Mutating a minibinder against an RNA polymerase sigma factor

Target, an RNA polymerase sigma factor from Gammaproteobacteria: MIPEVERDLIRRARSGSLDAFDALMRAHQDRLYRFVLVRGASSADAQDIVQDTFLAAWRYLDGYRERWRFSTWLYTIARRQASGRRMDHAELPESLVDPGDGPDQAASAGQRRENIWPVARKLLPSDWFGVLWLYYAEDRKTGEIARILGRSAAWVKVTLHRSRKRLAELIDAADWLPEEVVSK

Starting binder, 93 residues: DLEEAKKELIGLFKMILKDAKGSLKEYKQAKKELKKAKKKGASKGEIGFAEFEVDDALDTFQNNVEDLTVIKALIDLLDAKIDDDDDDDDDDD

Folding the sequences together gives this model.
């Protein structure tokens, strides 16, 4: 979504436009659902959390300030909505699509790049996987990730470094990983 | 190796301590904004958001304190091991 279009939808939704808010929901719901699954919710719980998140966002919309991106704000609400629910760290569905393109991208050691996410999910603690996902799959800055996860920026930076190092050790070659992951 | 691990944990502790001080400041600011919103009779949505911000800032601060507590305990554990295992050691081969 173009940032100027999103700002207009937010203004209209604040004025009571249900059509504008519906457009915001449709623009964000799939990515929000994936985030909730990444955090370990079951598919059924994830649907409920997403619905509750948008209900809360509608109720709180008067207080939203552009200090954070709207998606960052939604993710923070979703984290709060997931609080108190059992998080089993369920396996990511096979249909959960890597935000990257096509399965035929070049891969070191014969492994496709888009398949790294199920491997990372299995090999990393849930909190580490969440950091890795937000950084690489959603291209978030470490400050945003800290806000989304309710953690310190220092913790996020160290966890990102450790996640990359742990994957490199388990995959047996740094040239296996995309240069962005290895570069720090 | 125990000394290097300890050095890294101390560095991490200092960095998270700095962030914890910042998150405490943000929590205090969020409480002021909530009080201000209630005093001026802000809408239910504004008050609800301000309450959400206070709770979120408190959670962040509490997470920082929990992280510091765990790191401190690990540093103390390493100190005990270093004192027990502080004999000469050869270079890596």
């Amino acid at each position: 979504m173009i940032p100027e279009v999103e700002r207009d939808l937010i203004r209209r939704a604040r004025s009571g436009s249900l059509d504008a808010f519906d457009a915001l929901m449709r623009a964000h719901q799939d990515r929000l659902y994936r985030f909730v699954l990444v955090r370990g919710a079951s598919s059924a719980d994830a649907q409920d959390i997403v619905q509750d998140t948008f209900l809360a966002a509608w109720r709180y919309l008067d207080g939203y300030r552009e200090r954070w991106r709207f998606s960052t704000w939604l993710y923070t609400i979703a984290r709060r909505q997931a609080s108190g629910r059992r998080m089993d760290h369920a396996e990511l569905p096979e249909s959960l699509v890597d935000p990257g393109d096509g399965p035929d991208q070049a891969a070191s050691a014969g492994q496709r790049r888009e398949n790294i996410w199920p491997v990372a999910r299995k090999l990393l603690p849930s909190d580490w996987f969440g950091v890795l996902w937000l950084y690489y799959a959603e291209d978030r800055k470490t400050g945003e990730i800290a806000r989304i996860l309710g953690r310190s920026a220092a913790w996020v930076k160290v966890t990102l470094h450790r996640s990359r190092k742990r994957l490199a050790e388990l995959i047996d070659a740094a040239d296996w990983l995309p240069e962005e992951v290895v570069s720090k | 190796d125990l000394e290097e691990a300890k050095k890294e944990l101390i560095g991490l502790f200092k960095m998270i301590l700095k962030d914890a001080k910042g998150s405490l400041k943000e929590y205090k600011q969020a409480k002021k904004e909530l009080k201000k919103a209630k005093k001026k009779g802000a809408s239910k949505g504004e008050i609800g958001f301000a309450e959400f911000e206070v709770d979120d800032a408190l959670d962040t601060f509490q997470n920082n304190v929990e992280d510091l507590t765990v790191i401190k305990a690990l540093i103390d554990l390493l100190d005990a091991k270093i004192d027990d295992d502080d004999d000469d050691d050869d270079d890596d081969d």

The site had two parts. In one, target residues Tyr60, Trp73, Thr76 and Ile77 offered a largely hydrophobic surface, bordered by Asp62, Arg65, Arg79 and Arg80. In the other, Arg147 preceded a loop, Gly150 to Ser152, that led into a helix beginning with Ala153 and Ala154. The binder's second helix spanned both parts, while its first helix met the end of that loop and the helix beyond. All structures and binding effects described here were computed, and however plausible, none was measured.

Round 1. The mutation p.Phe52Ala shortened a side chain in the binder's second helix that lay against target Tyr60, Thr76, Ile77 and Arg80. Under this mutation, predicted affinity went down from that of the starting design. The variant could not be placed reliably on the target. A methyl group probably left bare much of the surface that the ring had covered.

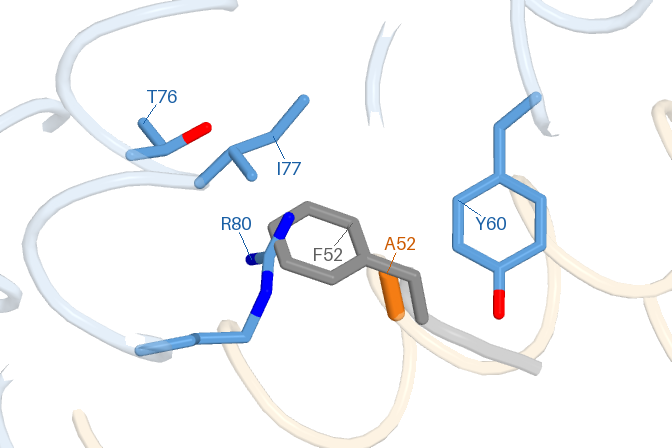
Mutation p.Phe52Ala beside target Tyr60, Thr76, Ile77 and Arg80, with the old side chain gray, the new one orange and target residues blue. Dashes in these pictures mark polar contacts in a single prediction; a bond that most other predictions lack is treated as absent in the text.

Round 2. Next came p.Glu53Arg, which reversed the charge of a second-helix residue that formed a salt bridge with target Arg147. Modelled binding deteriorated relative to the starting design, and no dependable arrangement of the complex emerged. The likely cause was that an attraction had become a repulsion between arginines.

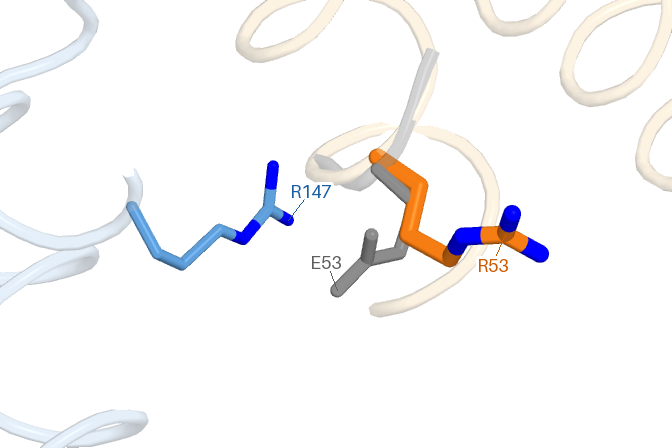
Mutation p.Glu53Arg with target Arg147.

Round 3. The mutation p.Glu46Lys reversed a charge near the start of the second helix, where the glutamate rested against target Asp62 and formed a salt bridge with Arg65. By prediction, this was a gain for binding, and the variant became the best design so far. The lysine still touched Asp62 but gave up the bridge. Elsewhere, binder Ile16 met target Ser152, binder Asp19 hydrogen-bonded to that serine, and binder Asp59 paired with target Arg79. A positive charge may have suited the neighbourhood of Asp62 better, although no salt bridge to it appeared.

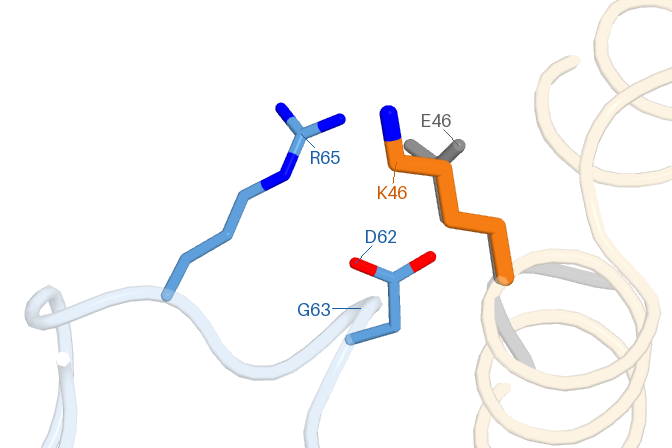
Mutation p.Glu46Lys with target Asp62, Gly63 and Arg65.

Round 4. With Lys46 carried forward, p.Phe49Leu replaced a second-helix ring that nestled among target Tyr60, Gly63, Tyr64 and Trp73. Should the binder carry this leucine, its affinity was expected to fall sharply. Its position on the target became uncertain. Leucine is hydrophobic too, so the result suggested that the size and flat shape of the ring mattered among these aromatic neighbours.

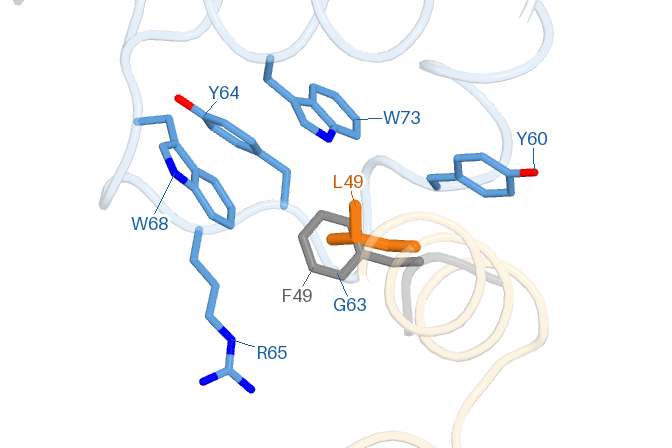
Mutation p.Phe49Leu, laid onto the earlier design's pose, with target Tyr60, Gly63, Tyr64 and Trp73.

Round 5. Here p.Asp19Tyr was combined with p.Phe49Met. Asp19, in the binder's first helix, hydrogen-bonded to target Ser152 and the backbone of Ala153 and Ala154, while Phe49 occupied its aromatic cluster. Under the pair, predicted affinity dropped steeply, and no trustworthy complex was obtained. Either a bulky ring in place of a small hydrogen-bond acceptor or a flexible chain in place of a ring could have been responsible.

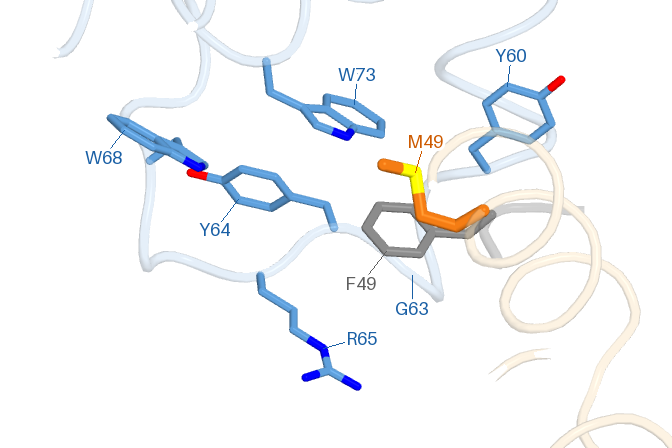
Mutation p.Phe49Met with target Tyr60, Gly63, Tyr64 and Trp73.

Round 6. The mutation p.Thr60Gln lengthened a second-helix residue that sat against target Gly150. Computed binding deteriorated greatly compared with the best design so far, and the variant found no well-defined placement. Glycine lets a partner approach the backbone closely, so there may have been room for compact threonine but not for glutamine.

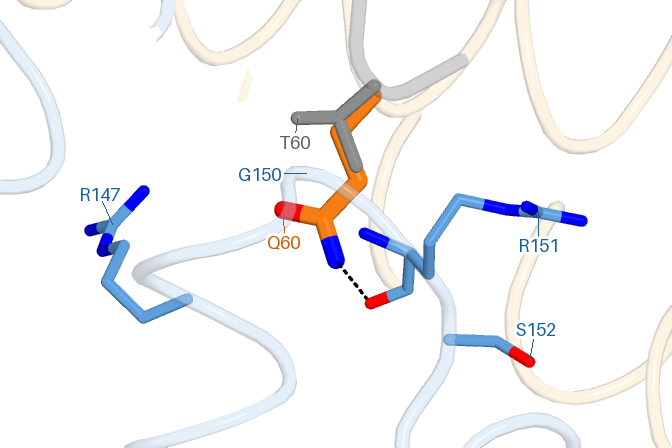
Mutation p.Thr60Gln with target Arg147, Gly150, Arg151 and Ser152.

Round 7. The mutations p.Ser43Val and p.Asn63Thr were made together. Ser43, in a binder loop, hydrogen-bonded to target Asp62; Asn63, in the second helix, hydrogen-bonded to the backbone of target Gly150 and touched Arg151. In the prediction, the pair was a large loss for binding, leaving the geometry of the complex unresolved. Valine lacks a hydroxyl and threonine has less reach than asparagine, so both bonds were at risk, but the blame could not be divided.

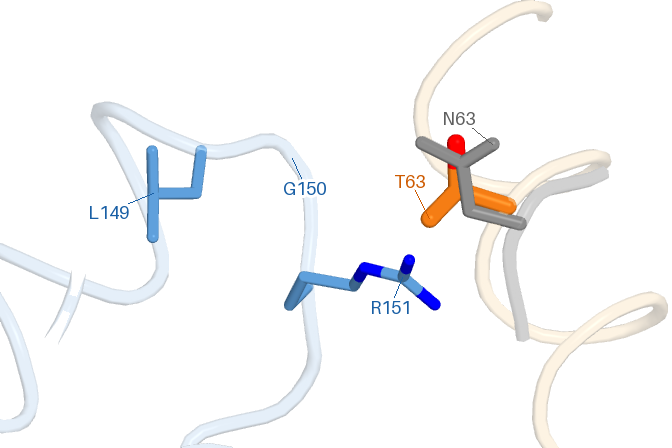
Mutation p.Asn63Thr with target Leu149, Gly150 and Arg151.

Round 8. The mutation p.Asp56His replaced an acid midway along the second helix that formed a salt bridge with target Arg79. With histidine there, affinity was predicted to rise greatly, and this became the best design so far. The ring lay against target Thr76 and Arg147 and hydrogen-bonded to the Arg147 backbone, while binder Asp59 settled against target Arg80. These contacts may have outweighed the lost bridge. Removing a charge from among the binder's acidic Glu53, Asp55 and Asp59 may also have helped.

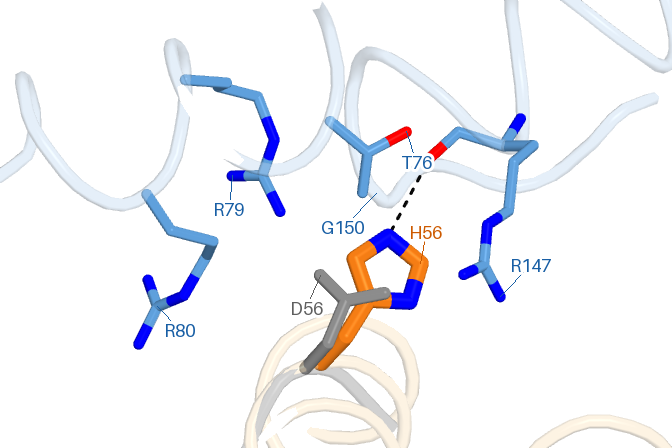
Mutation p.Asp56His with target Thr76, Arg79, Arg80, Arg147 and Gly150.

Round 9. On the design carrying Lys46 and His56, p.Gly48Ala added a methyl group to a second-helix residue that only grazed target Tyr60. Under this mutation, modelled affinity went far down. The alanine did make contact with Tyr60, but binder Phe49 lost target Tyr64, and binder Ile16 lost target Ser152. Although alanine generally favors helices, the methyl may have acted as a wedge that shifted the binder.

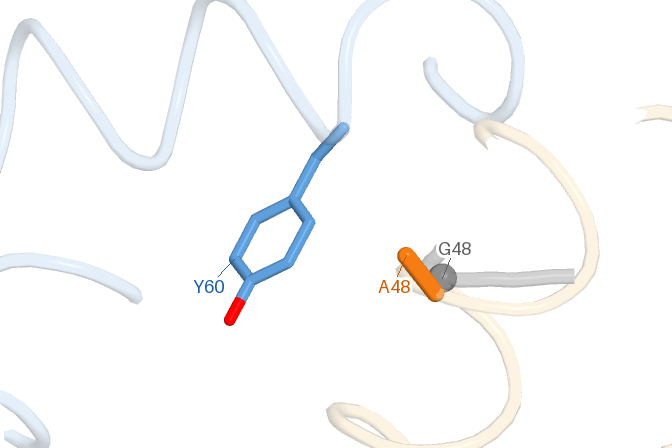
Mutation p.Gly48Ala with target Tyr60.

Round 10. This round paired p.Phe49Met with p.Asp67Gln, removing the ring from the aromatic cluster and neutralizing a second-helix residue that formed a salt bridge with target Arg151. Predicted binding deteriorated severely against the best design so far, and the complex could not be modelled with confidence. Methionine had now appeared in two poor variants, but never alone, so its effect could not be separated from that of losing the charge.

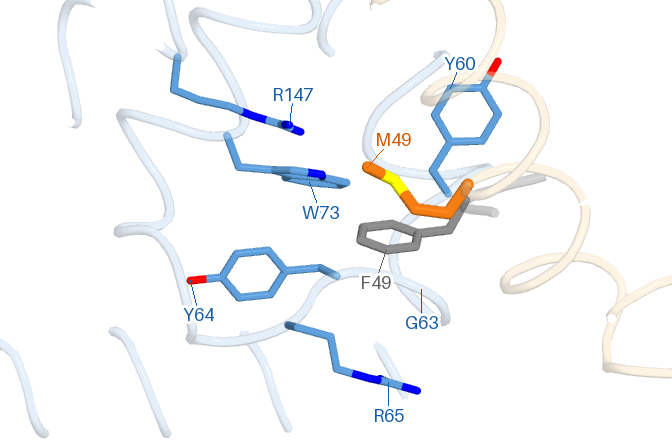
Mutation p.Phe49Met with target Tyr60, Gly63, Tyr64, Trp73 and Arg147.

Round 11. The mutation p.Phe49Asn put a small polar side chain in place of the ring among target Tyr60, Gly63, Tyr64 and Trp73. As computed, it was a loss for binding. Asparagine still touched Tyr60 and Gly63, and it hydrogen-bonded to Trp73 and the Gly63 backbone, but it did not reach Tyr64. The new bonds apparently could not replace the broad face of phenylalanine, which none of the substitutes matched.

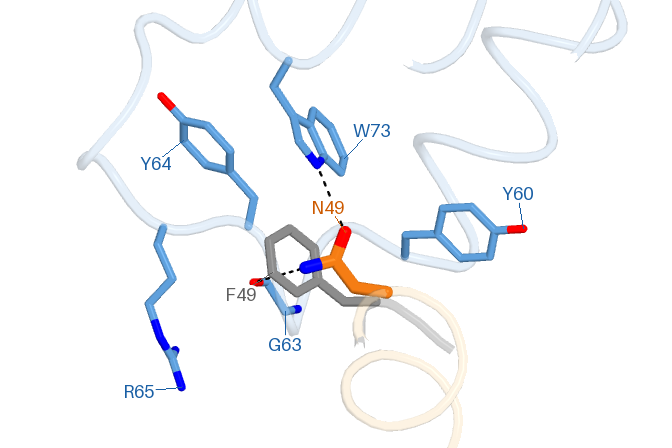
Mutation p.Phe49Asn with target Tyr60, Gly63, Tyr64 and Trp73.

Round 12. The mutation p.Asp59Glu extended a second-helix acid that formed salt bridges with target Arg79 and Arg80 and also leaned on Arg80. Should the binder carry glutamate here, its affinity was expected to hold about steady, and Asp59 was retained. The bridges survived, though the packing against Arg80 did not. Binder His56 gained a hydrogen bond to target Arg147, while binder Asp55 lost its bridge to Arg80. Flexible arginines could probably accommodate either length of acid.

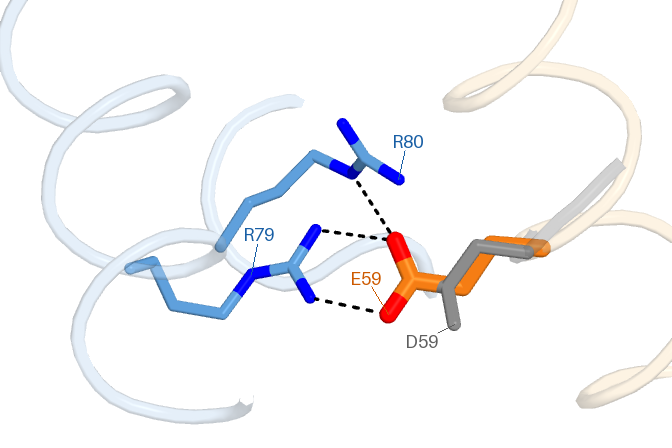
Mutation p.Asp59Glu with target Arg79 and Arg80.

Round 13. The mutation p.Asp19Asn kept the shape but removed the charge of the first-helix residue bonded to target Ser152 and the backbone of Ala153 and Ala154. Under it, predicted affinity fell a long way. Asparagine touched Ser152 but made none of those hydrogen bonds, and binder Ile16 lost contact with the serine. The start of a helix exposes backbone NH groups and a partial positive charge, which probably suited a carboxylate better than an amide.

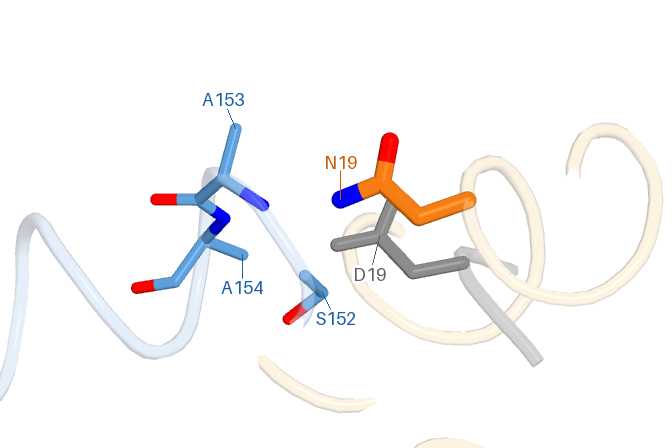
Mutation p.Asp19Asn with target Ser152, Ala153 and Ala154.

Round 14. The mutations p.His56Asn and p.Leu74Glu both lay in the second helix. His56 contacted target Thr76 and Arg147, whereas Leu74 had no lasting contact with the target. Together, they improved modelled binding, giving a new best design so far. Asn56 hydrogen-bonded to target Arg79 in place of the histidine's contacts, and Glu74 formed a salt bridge with target Arg162. Binder Leu12 and Met15 also came against target Ala154, and binder Asp67 against target Trp155. The added bridge may have secured this end of the interface, but neither mutation was tested alone.

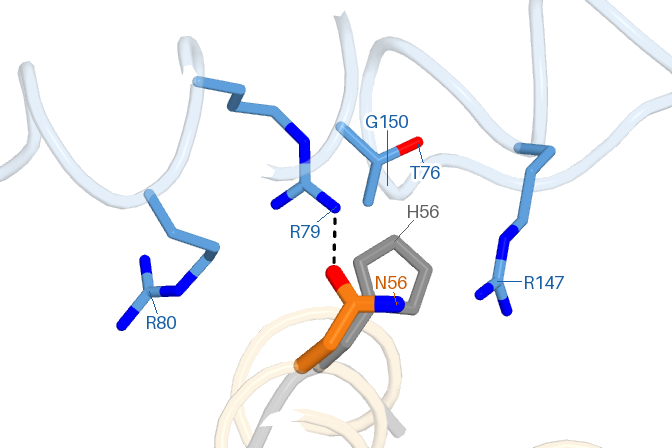
Mutation p.His56Asn with target Thr76, Arg79, Arg80, Arg147 and Gly150.

Round 15. With Lys46, Asn56 and Glu74 in place, p.Asp19Asn was tried again. The aspartate now hydrogen-bonded to target Ser152 and the Ala153 backbone. The prediction marked it as a loss for binding, though a smaller one than in round 13. Asparagine again touched Ser152 without the hydrogen bonds, and binder Ile16 again parted from the serine. The same pattern on two backgrounds supported a role for the carboxylate.

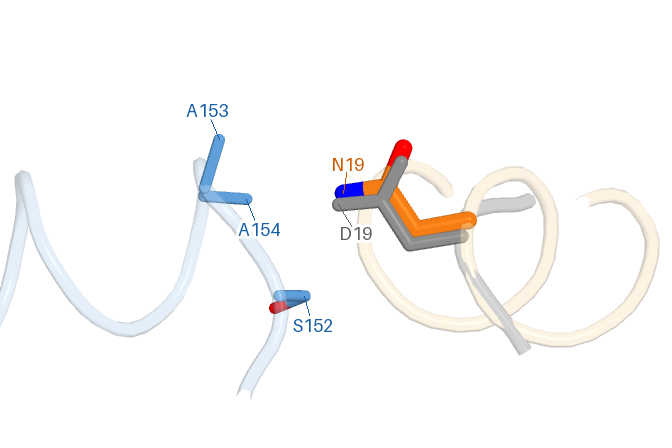
Mutation p.Asp19Asn with target Ser152, Ala153 and Ala154.

The best design overall came from round 14 and differed from the start by p.Glu46Lys, p.Asp56Asn and p.Leu74Glu. It was predicted to bind far better than the starting design, with a confidently modelled interface.

Final binder: DLEEAKKELIGLFKMILKDAKGSLKEYKQAKKELKKAKKKGASKGKIGFAEFEVDNALDTFQNNVEDLTVIKAEIDLLDAKIDDDDDDDDDDD

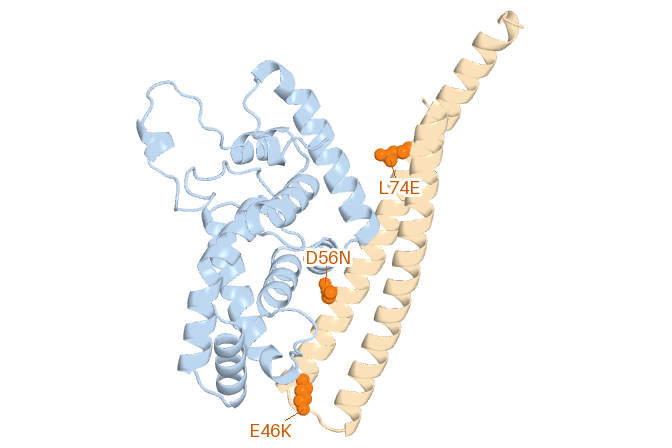
The whole final complex, with the target pale blue, the binder pale orange and the side chains that differ from the start as orange spheres.

Taken together, the predictions favored phenylalanine at binder positions 49 and 52, covering the target surface around Tyr60, Trp73 and Ile77. They favored aspartate at binder position 19, facing the helix that starts after target Ser152, and compact residues where the chains came close: binder Gly48 by target Tyr60, and binder Thr60 by target Gly150. The target's arginines were well met by binder acids: Glu53 for Arg147, and either acid at 59 for Arg79 and Arg80. Binder Ser43, Asn63, Asp67 and Glu74 also made polar contacts in the best design, but were only ever changed alongside another residue. Acids were not preferred everywhere, since lysine did better at 46, and histidine, or asparagine together with Glu74, did better at 56. The changes to avoid, on these predictions, were removing either phenylalanine ring, adding bulk at 48 or 60, neutralizing 19 and placing a positive charge at 53.